Recognition of a DinB-like protein by a designed minibinder

The target is a DinB-like domain-containing protein from Bacteroidota, possibly a single domain of it. The site combines a helical surface with neighbouring loops, and the binder is a helical protein of 75 residues.

Target sequence: MLRMVDIIHHRESIFEQLRKLDADKKPEFGVMTPQHMVEHLAYVVRFSNGKLPQKLHYRDEKAEKFKQYTIYTDRELMPGFKAPMLGDEPARLVHTDINAALANLHQELEDFDAFFANMPDAKPVSPTLGELDYKEWVIFHNKHFKHHLKQFGLA

Starting binder: SNIFAGYKPQLRALEEQLREIFDTFGDVMSKAQMKNVVRGTAEELGLPKEVTDALIEQYEKSTDDEFLDYLKRLQ

Predicted structure:
Amino acid sequence: MLRMVDIIHHRESIFEQLRKLDADKKPEFGVMTPQHMVEHLAYVVRFSNGKLPQKLHYRDEKAEKFKQYTIYTDRELMPGFKAPMLGDEPARLVHTDINAALANLHQELEDFDAFFANMPDAKPVSPTLGELDYKEWVIFHNKHFKHHLKQFGLA
Amino acid sequence: SNIFAGYKPQLRALEEQLREIFDTFGDVMSKAQMKNVVRGTAEELGLPKEVTDALIEQYEKSTDDEFLDYLKRLQ
Repeated sequence: MLRMVDIIHHRESIFEQLRKLDADKKPEFGVMTPQHMVEHLAYVVRFSNGKLPQKLHYRDEKAEKFKQYTIYTDRELMPGFKAPMLGDEPARLVHTDINAALANLHQELEDFDAFFANMPDAKPVSPTLGELDYKEWVIFHNKHFKHHLKQFGLA
Repeated sequence: SNIFAGYKPQLRALEEQLREIFDTFGDVMSKAQMKNVVRGTAEELGLPKEVTDALIEQYEKSTDDEFLDYLKRLQ
């Protein structure tokens, strides 16, 4: 059973479950395949681990409203909301299969840990929320992972 | 023949969640973005496609406040 409260710090549990996921499982909502979901999670983790720095896409006031809602309430992510840099279609897959995509996601999370261990006061920019510190990124990633795990019946 | 019959708890939950979302984001999200959020929220609450499509058709014709009032009346 996945530990939904702190997915990021109990990540090995979710990787055990994700490796068992049927690559052809239909999402309960949205249009992603399991591999699209895994690659999407990895892409977003790269915003926070130094490997894919982002610019803020919203005015400061708008970003602050999204940050307060997303980080500082108990609400889950808004279903159906797409960040402005995302297209209408799932991004093209870059890994040969879901297991390769899972290995990449695991590495991006390891790099997230290493990034903040080396730069504990860093505030990488979320494209919709603005600067987030380590605790705020962990909260975001927990909600983001939970949202997509729910998409495949794992949460 | 009332496609909303049997979904009052889901419609109440939808109204409650959308009231907060509209209050928070009504001046910073486009109608198209908000329509996608309305659809996604209804789907996550378990409303079937027929009900969700009818709600979206009404949302397109409504202001945010009018749509919240509409959801209230369905309860």

At the start, E20, I21 and F25 of the binder's first helix cover a patch formed by target K65, F66, Y69, R75 and M78. In the following loop, binder D27, V28 and M29 reach target K62, K65, F66 and F81. From the second helix, binder V37 meets target M78 and F81, while E44 meets target P79 and K150.

All structures and binding changes here come from a model's prediction of each interface, not from measurement. Each variant is built on the running best, initially the starting binder, and compared with it.

Variant 1. K35R exchanges one positive side chain for another at a second-helix position with no lasting target contact. Computed binding is essentially unchanged, and the mutation is not kept. The arginine also finds no steady partner, which probably explains the indifference.

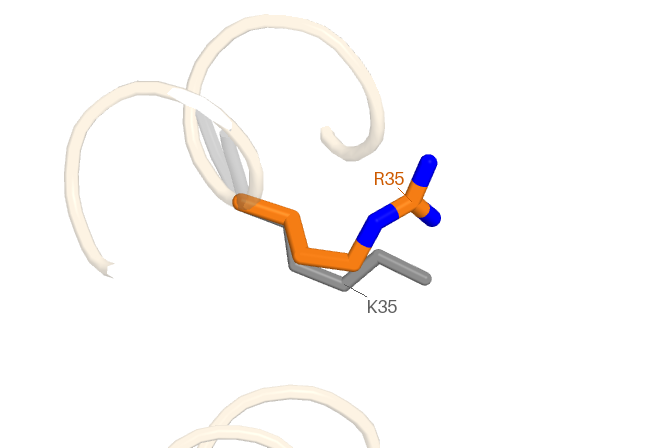
K35R, with the old side chain gray and the new one orange; target residues, blue in close-ups, are too distant to appear here. These views use one predicted model apiece and draw its polar contacts as dashes; the description keeps to bonds found in a majority of the models.

Variant 2. E20D+T41V shortens a first-helix glutamate that lies against target Y69 and pairs with R75, and replaces a second-helix threonine that grazes target P79. Predicted binding holds level, so the starting binder stays. The aspartate keeps the salt bridge but leaves Y69, while the valine rests on P79. These changes may be minor, or may cancel.

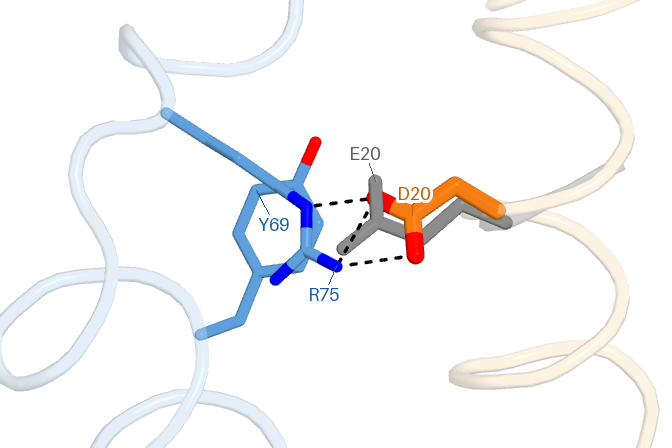
E20D beside target Y69 and R75.

Variant 3. T24D+V37Y alters a first-helix threonine that brushes target K65 and Y69, and the valine seated on target M78 and F81. Computed binding hardly moves, and neither mutation is retained. Binder D24 forms a backbone hydrogen bond with K65, and Y37 keeps M78 but trades F81 for target P79. Binder Q33 gains a hydrogen bond to target K62. The new contacts bring no evident net advantage.

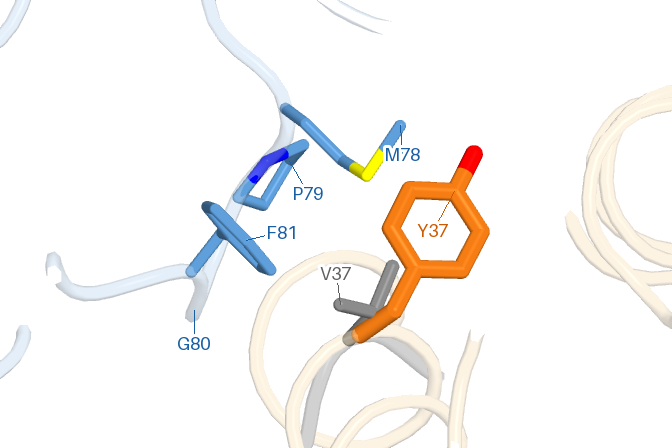
V37Y with target M78, P79, G80 and F81.

Variant 4. T24H puts an imidazole ring where the threonine only skims target K65 and Y69. The prediction is about the same, and threonine stays. The histidine hydrogen-bonds to the K65 backbone and leans on Y69, suggesting a position that accommodates different polar groups without rewarding them.

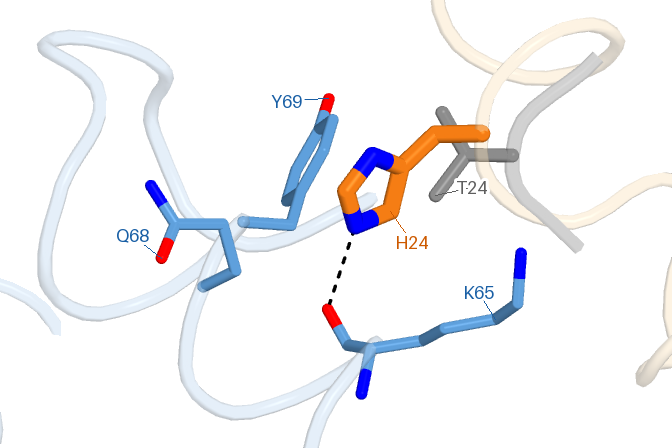
T24H near target K65, Q68 and Y69.

Variant 5. F25I+Q33F removes the ring nestled among target K65, F66, Y69 and M78, and replaces a second-helix glutamine in glancing contact with target Y58, F81 and K82. The pair is predicted to diminish binding and is dropped. The modelled complex is too uncertain for its contacts to be read. Loss of the central ring is a plausible cause, although the new phenylalanine could contribute.

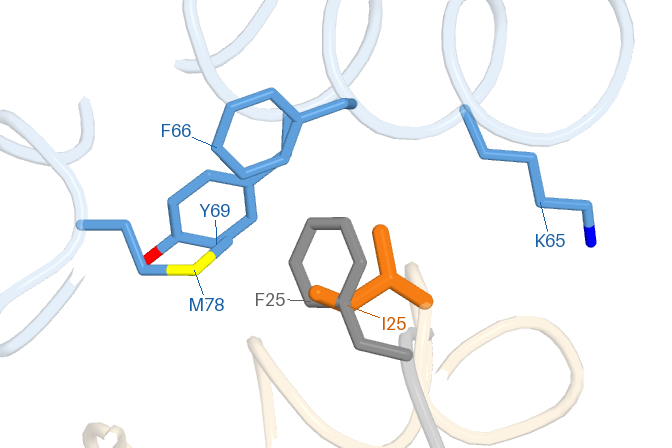
F25I amid target K65, F66, Y69 and M78.

Variant 6. T41L enlarges the threonine at the edge of target P79. Computed binding stays where it was, as does the running best. Leucine makes fuller contact with the proline, but extra nonpolar surface here seems to add little.

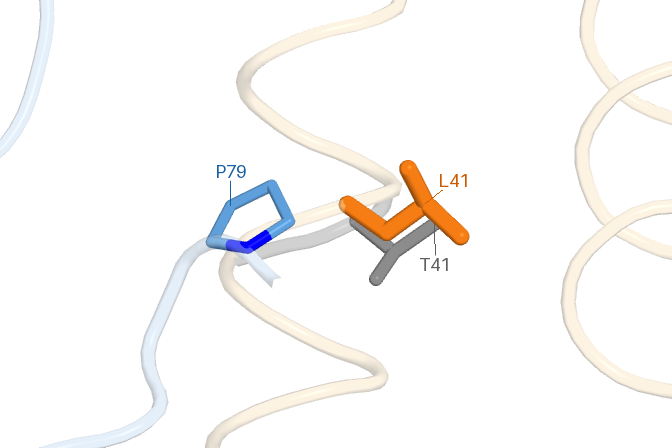
T41L next to target P79.

Variant 7. I21T+Q33I+E44N changes the isoleucine lying on target Y69 and M78, the loosely engaged Q33, and a glutamate that touches target P79 and pairs with K150, close to the like-charged E76. Computed binding goes down, and the set is discarded. Binder I33 settles on target F81, but T21 scarcely reaches M78 and N44 keeps only P79. The lost nonpolar packing or the lost salt bridge could be responsible.

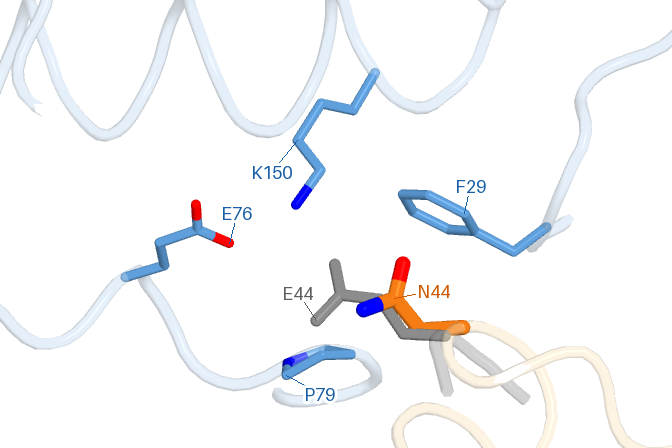
E44N with target F29, E76, P79 and K150.

Variant 8. I21Q+D27A+E44A replaces the same isoleucine and glutamate, along with the loop aspartate that pairs with target K65. Predicted binding falls, and nothing is carried forward. Binder Q21 retains target M78 but not Y69, and both acids' salt bridges disappear. A44 touches target F29 and P79, while binder E43 reaches target F29 and the G30 backbone. Those gains apparently fail to cover the losses.

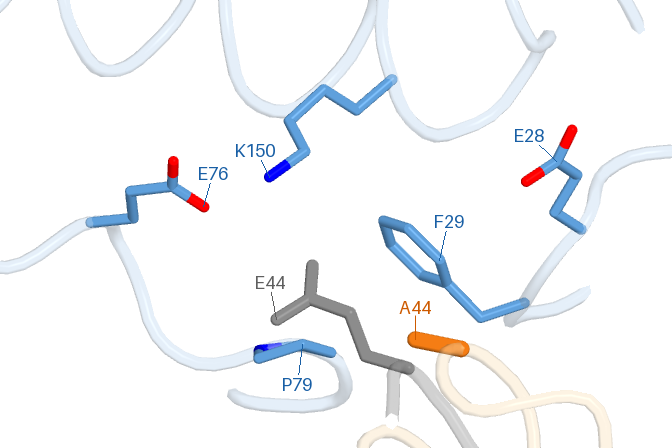
E44A with target E28, F29, E76, P79 and K150.

Variant 9. E20D+N36G+E44M shortens the partner of target R75, removes a second-helix side chain that skims target P79 and G80, and replaces the glutamate near target E76, P79 and K150. Computed binding goes up, making this the running best. D20 keeps its salt bridge, and M44 lies across target F29 and P79. Binder E43 gains contact with F29 and a hydrogen bond to the target G30 backbone, while binder T24 takes over from I21 against target Y69. A flexible nonpolar chain may suit the phenylalanine and proline rings better than an acid beside E76, though its contribution is not isolated.

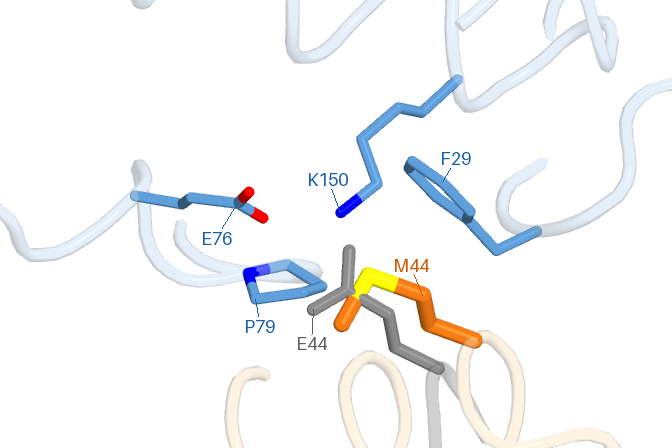
E44M among target F29, E76, P79 and K150.

Variant 10. V28F+M44K enlarges the loop valine that contacts target K62 and K65, and puts a charge in place of the methionine on target F29 and P79. Computed binding shows no real change, and the pair is set aside. Binder F28 preserves a backbone hydrogen bond to K62 and adds target E61, but binder D27 loses its salt bridge. K44 keeps the methionine's contacts and pairs with target E76, despite nearby K150. Lysine's long hydrocarbon stem may stand in for methionine.

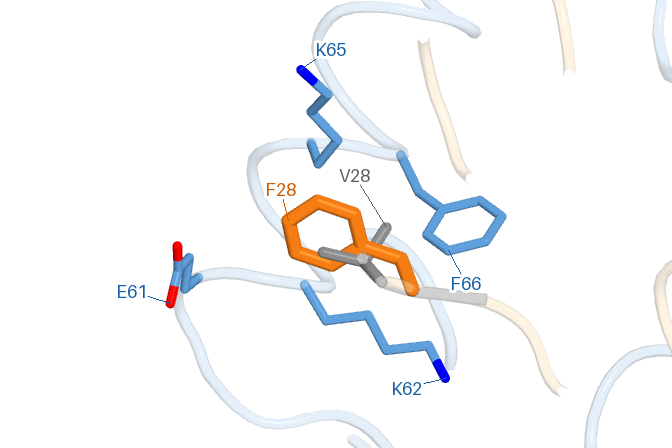
V28F beside target E61, K62, K65 and F66.

Variant 11. V37L+M44F adds bulk at two second-helix contacts, the first on target M78 and F81, the second on target F29 and P79. The combination is predicted to diminish binding and is not adopted. Both new residues keep those partners, but binder E43 loses its hold on target F29 and G30, and binder D27 approaches the like-charged target E61. The larger groups may disturb how the helix sits.

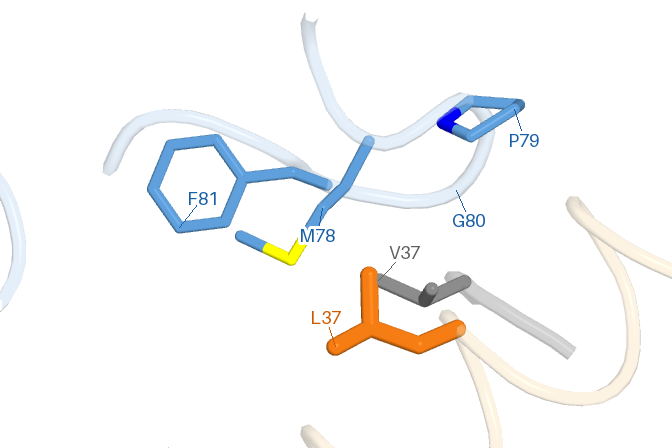
V37L against target M78, P79, G80 and F81.

Variant 12. M29W+V37N+T41I changes the loop methionine touching target F66 and F81, the valine on target M78 and F81, and the threonine bordering target P79. Computed binding goes down sharply, and all three are rejected. No reliable arrangement of the complex emerges. Tryptophan could crowd this hydrophobic patch, and asparagine would be costly to bury there, but both explanations are conjecture.

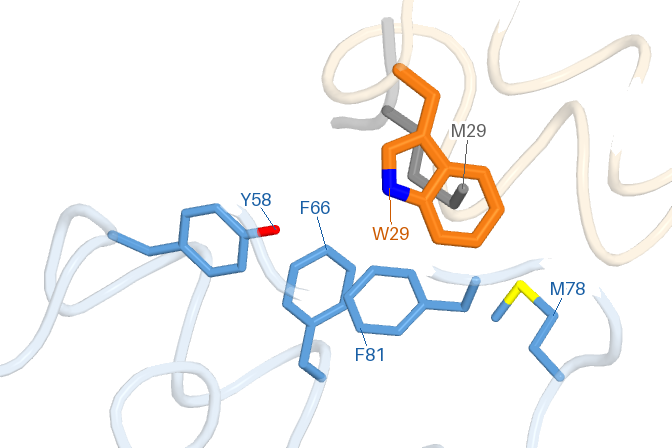
M29W with target Y58, F66, M78 and F81.

Variant 13. I21Y+L71V replaces the isoleucine now resting on target M78 alone, and a fourth-helix leucine with no persistent target contact. The pair is predicted to boost binding, and both mutations enter the running best. Y21 lies on M78, while V71 stays out of the interface. Binder M29 now also reaches M78, and T24 gains a backbone hydrogen bond with target K65. Aromatic rings often pack well against methionine, making tyrosine the likelier contributor, although an indirect effect of V71 remains possible.

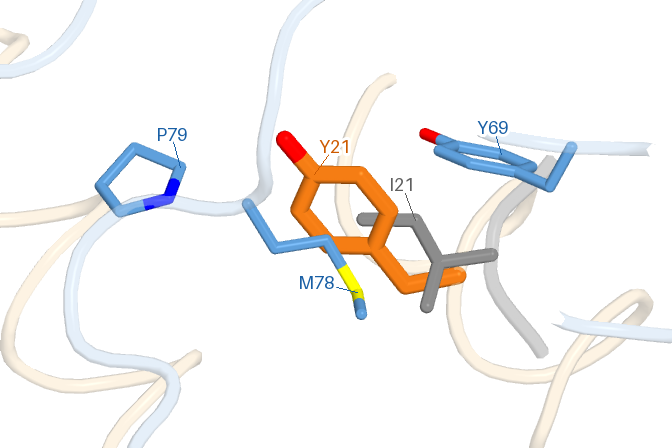
I21Y near target Y69, M78 and P79.

Variant 14. Y21M+T41V exchanges that tyrosine on target M78 for a flexible chain, and makes the threonine near target P79 nonpolar. Predicted binding drops steeply, so the running best stands. M21 still touches M78, and V41 contacts P79, so the contacts alone do not explain the fall. Because T41V is tolerated in variant 2, suspicion falls on the missing ring, though the backgrounds differ.

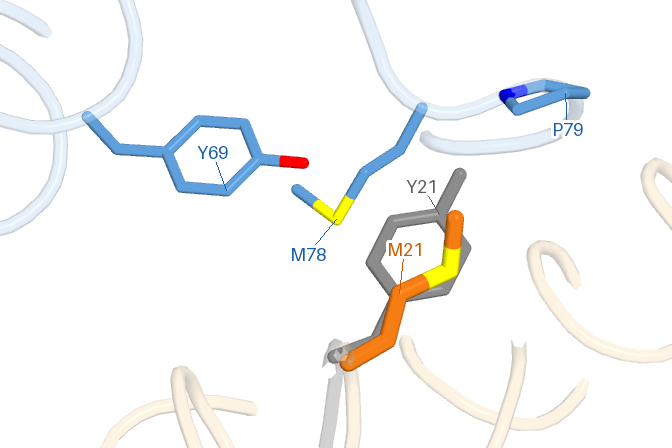
Y21M near target Y69, M78 and P79.

Variant 15. T41I+E43L changes the same threonine and the second-helix glutamate that lies on target F29 and hydrogen-bonds to the G30 backbone. Computed binding goes down by a wide margin, and neither mutation survives. I41 meets target P79 and L43 keeps F29, but the hydrogen bond is gone. Binder T24 loses target K65 and Y69, while Y21 picks up Y69. The glutamate may be an anchor that leucine cannot replace, although T41I could share the blame.

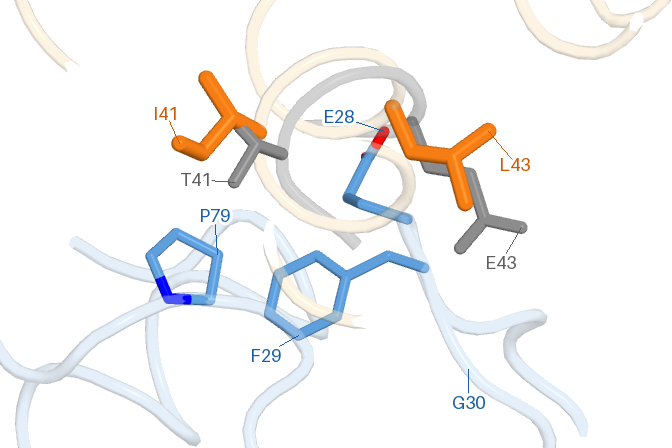
E43L and T41I with target E28, F29, G30 and P79.

Variant 16. Q33V puts a small branched side chain where glutamine lightly brushes target Y58, K62, F81 and K82. Computed binding goes up, and the valine joins the running best. It sits against F81, and binder Y21 gains contact with target Y69. This gain belongs to a single mutation, probably because a compact nonpolar group complements the F81 ring better than a mobile amide does.

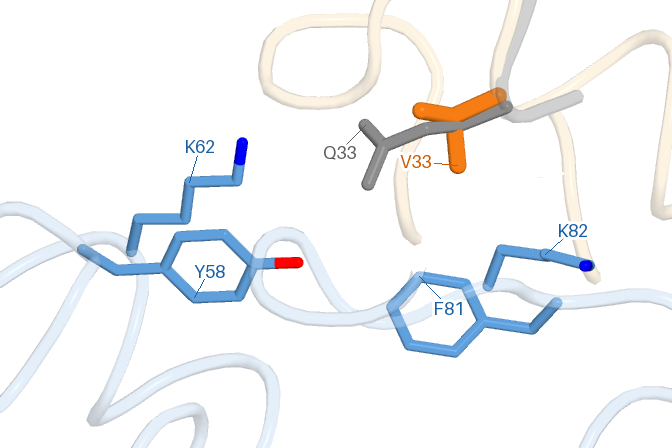
Q33V with target Y58, K62, F81 and K82.

Variant 17. F25L substitutes an aliphatic chain for the ring among target K65, F66, Y69 and M78. The mutation is predicted to diminish binding, so phenylalanine stays. Leucine keeps all these partners except K65. Binder T24 also loses its backbone bond with K65, and binder D20 loses a hydrogen bond to Y69 and its packing against target R75. The ring appears both to fill the site and to position its neighbours.

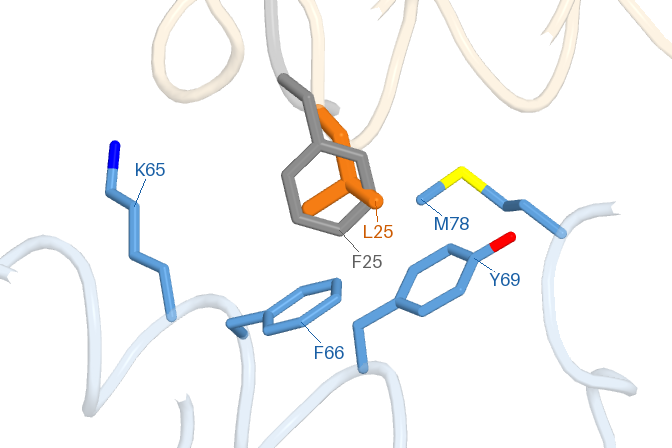
F25L amid target K65, F66, Y69 and M78.

Variant 18. L14A+V33Q trims a first-helix leucine with no stable target contact and returns the valine on target F81 to glutamine. Computed binding declines, and the variant is left behind. Q33 again makes only marginal contacts, while binder Y21 gains target P79. The result fits a reversal of the gain in variant 16, though L14A might also loosen the binder's fold.

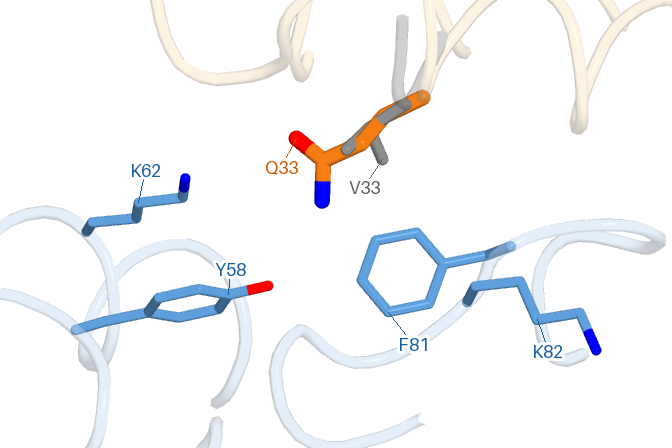
V33Q with target Y58, K62, F81 and K82.

Variant 19. Y21I+F25L+M44E removes both binder rings that contact target Y69 and M78, together with the methionine on target F29 and P79. Computed binding goes down, and the set is not kept. I21 touches only M78, L25 retains the phenylalanine's partners, and E44 regains target K150 but leaves F29 and sits near E76. Binder D20 and T24 lose the same contacts as in variant 17, suggesting that F25L accounts for part of the decline.

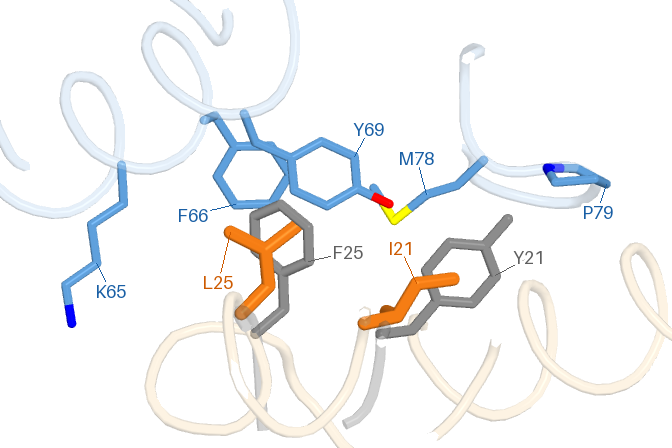
F25L and Y21I with target K65, F66, Y69, M78 and P79.

The overall best is variant 16, which carries E20D+I21Y+Q33V+N36G+E44M+L71V. Its predicted binding is far better than that of the starting binder, and its interface is modelled with confidence.

Final binder: SNIFAGYKPQLRALEEQLRDYFDTFGDVMSKAVMKGVVRGTAEMLGLPKEVTDALIEQYEKSTDDEFLDYVKRLQ

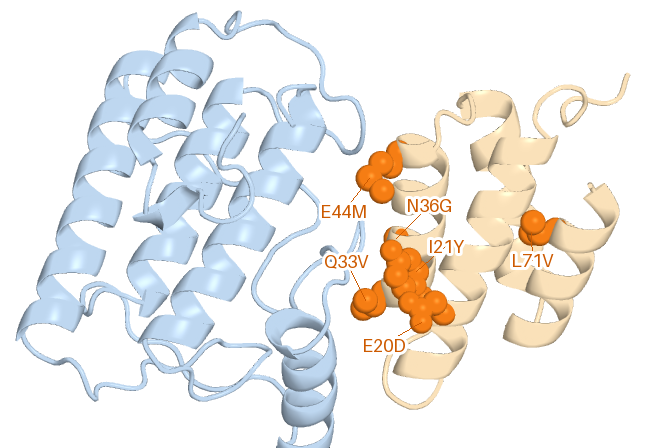
The final complex, with the target pale blue, the binder pale orange and side chains that differ from the start as orange spheres.

The predictions favor a hydrophobic centre fitted to target F66, Y69, M78 and F81. On the binder, this means aromatic rings at 21 and 25, methionine at 29, and compact nonpolar residues at 33 and 37. Single mutations support F25 and V33, while the other preferences rest on combined changes. At binder position 44, a long flexible chain that covers target F29 and P79 appears suitable, whether methionine or lysine.

Around that centre, the favored design places binder D20 against target R75, D27 against target K65, and E43 against the target G30 backbone, with backbone hydrogen bonds at binder T24 and V28. Extra packing at 41 brings no predicted benefit, and G36 and V71 may simply be passengers. The predictions argue against giving up either ring or the glutamate at 43, placing small polar groups at 21 or 37, and adding bulk at 29 or at 37 and 44 together, although most of these warnings come from variants with several mutations.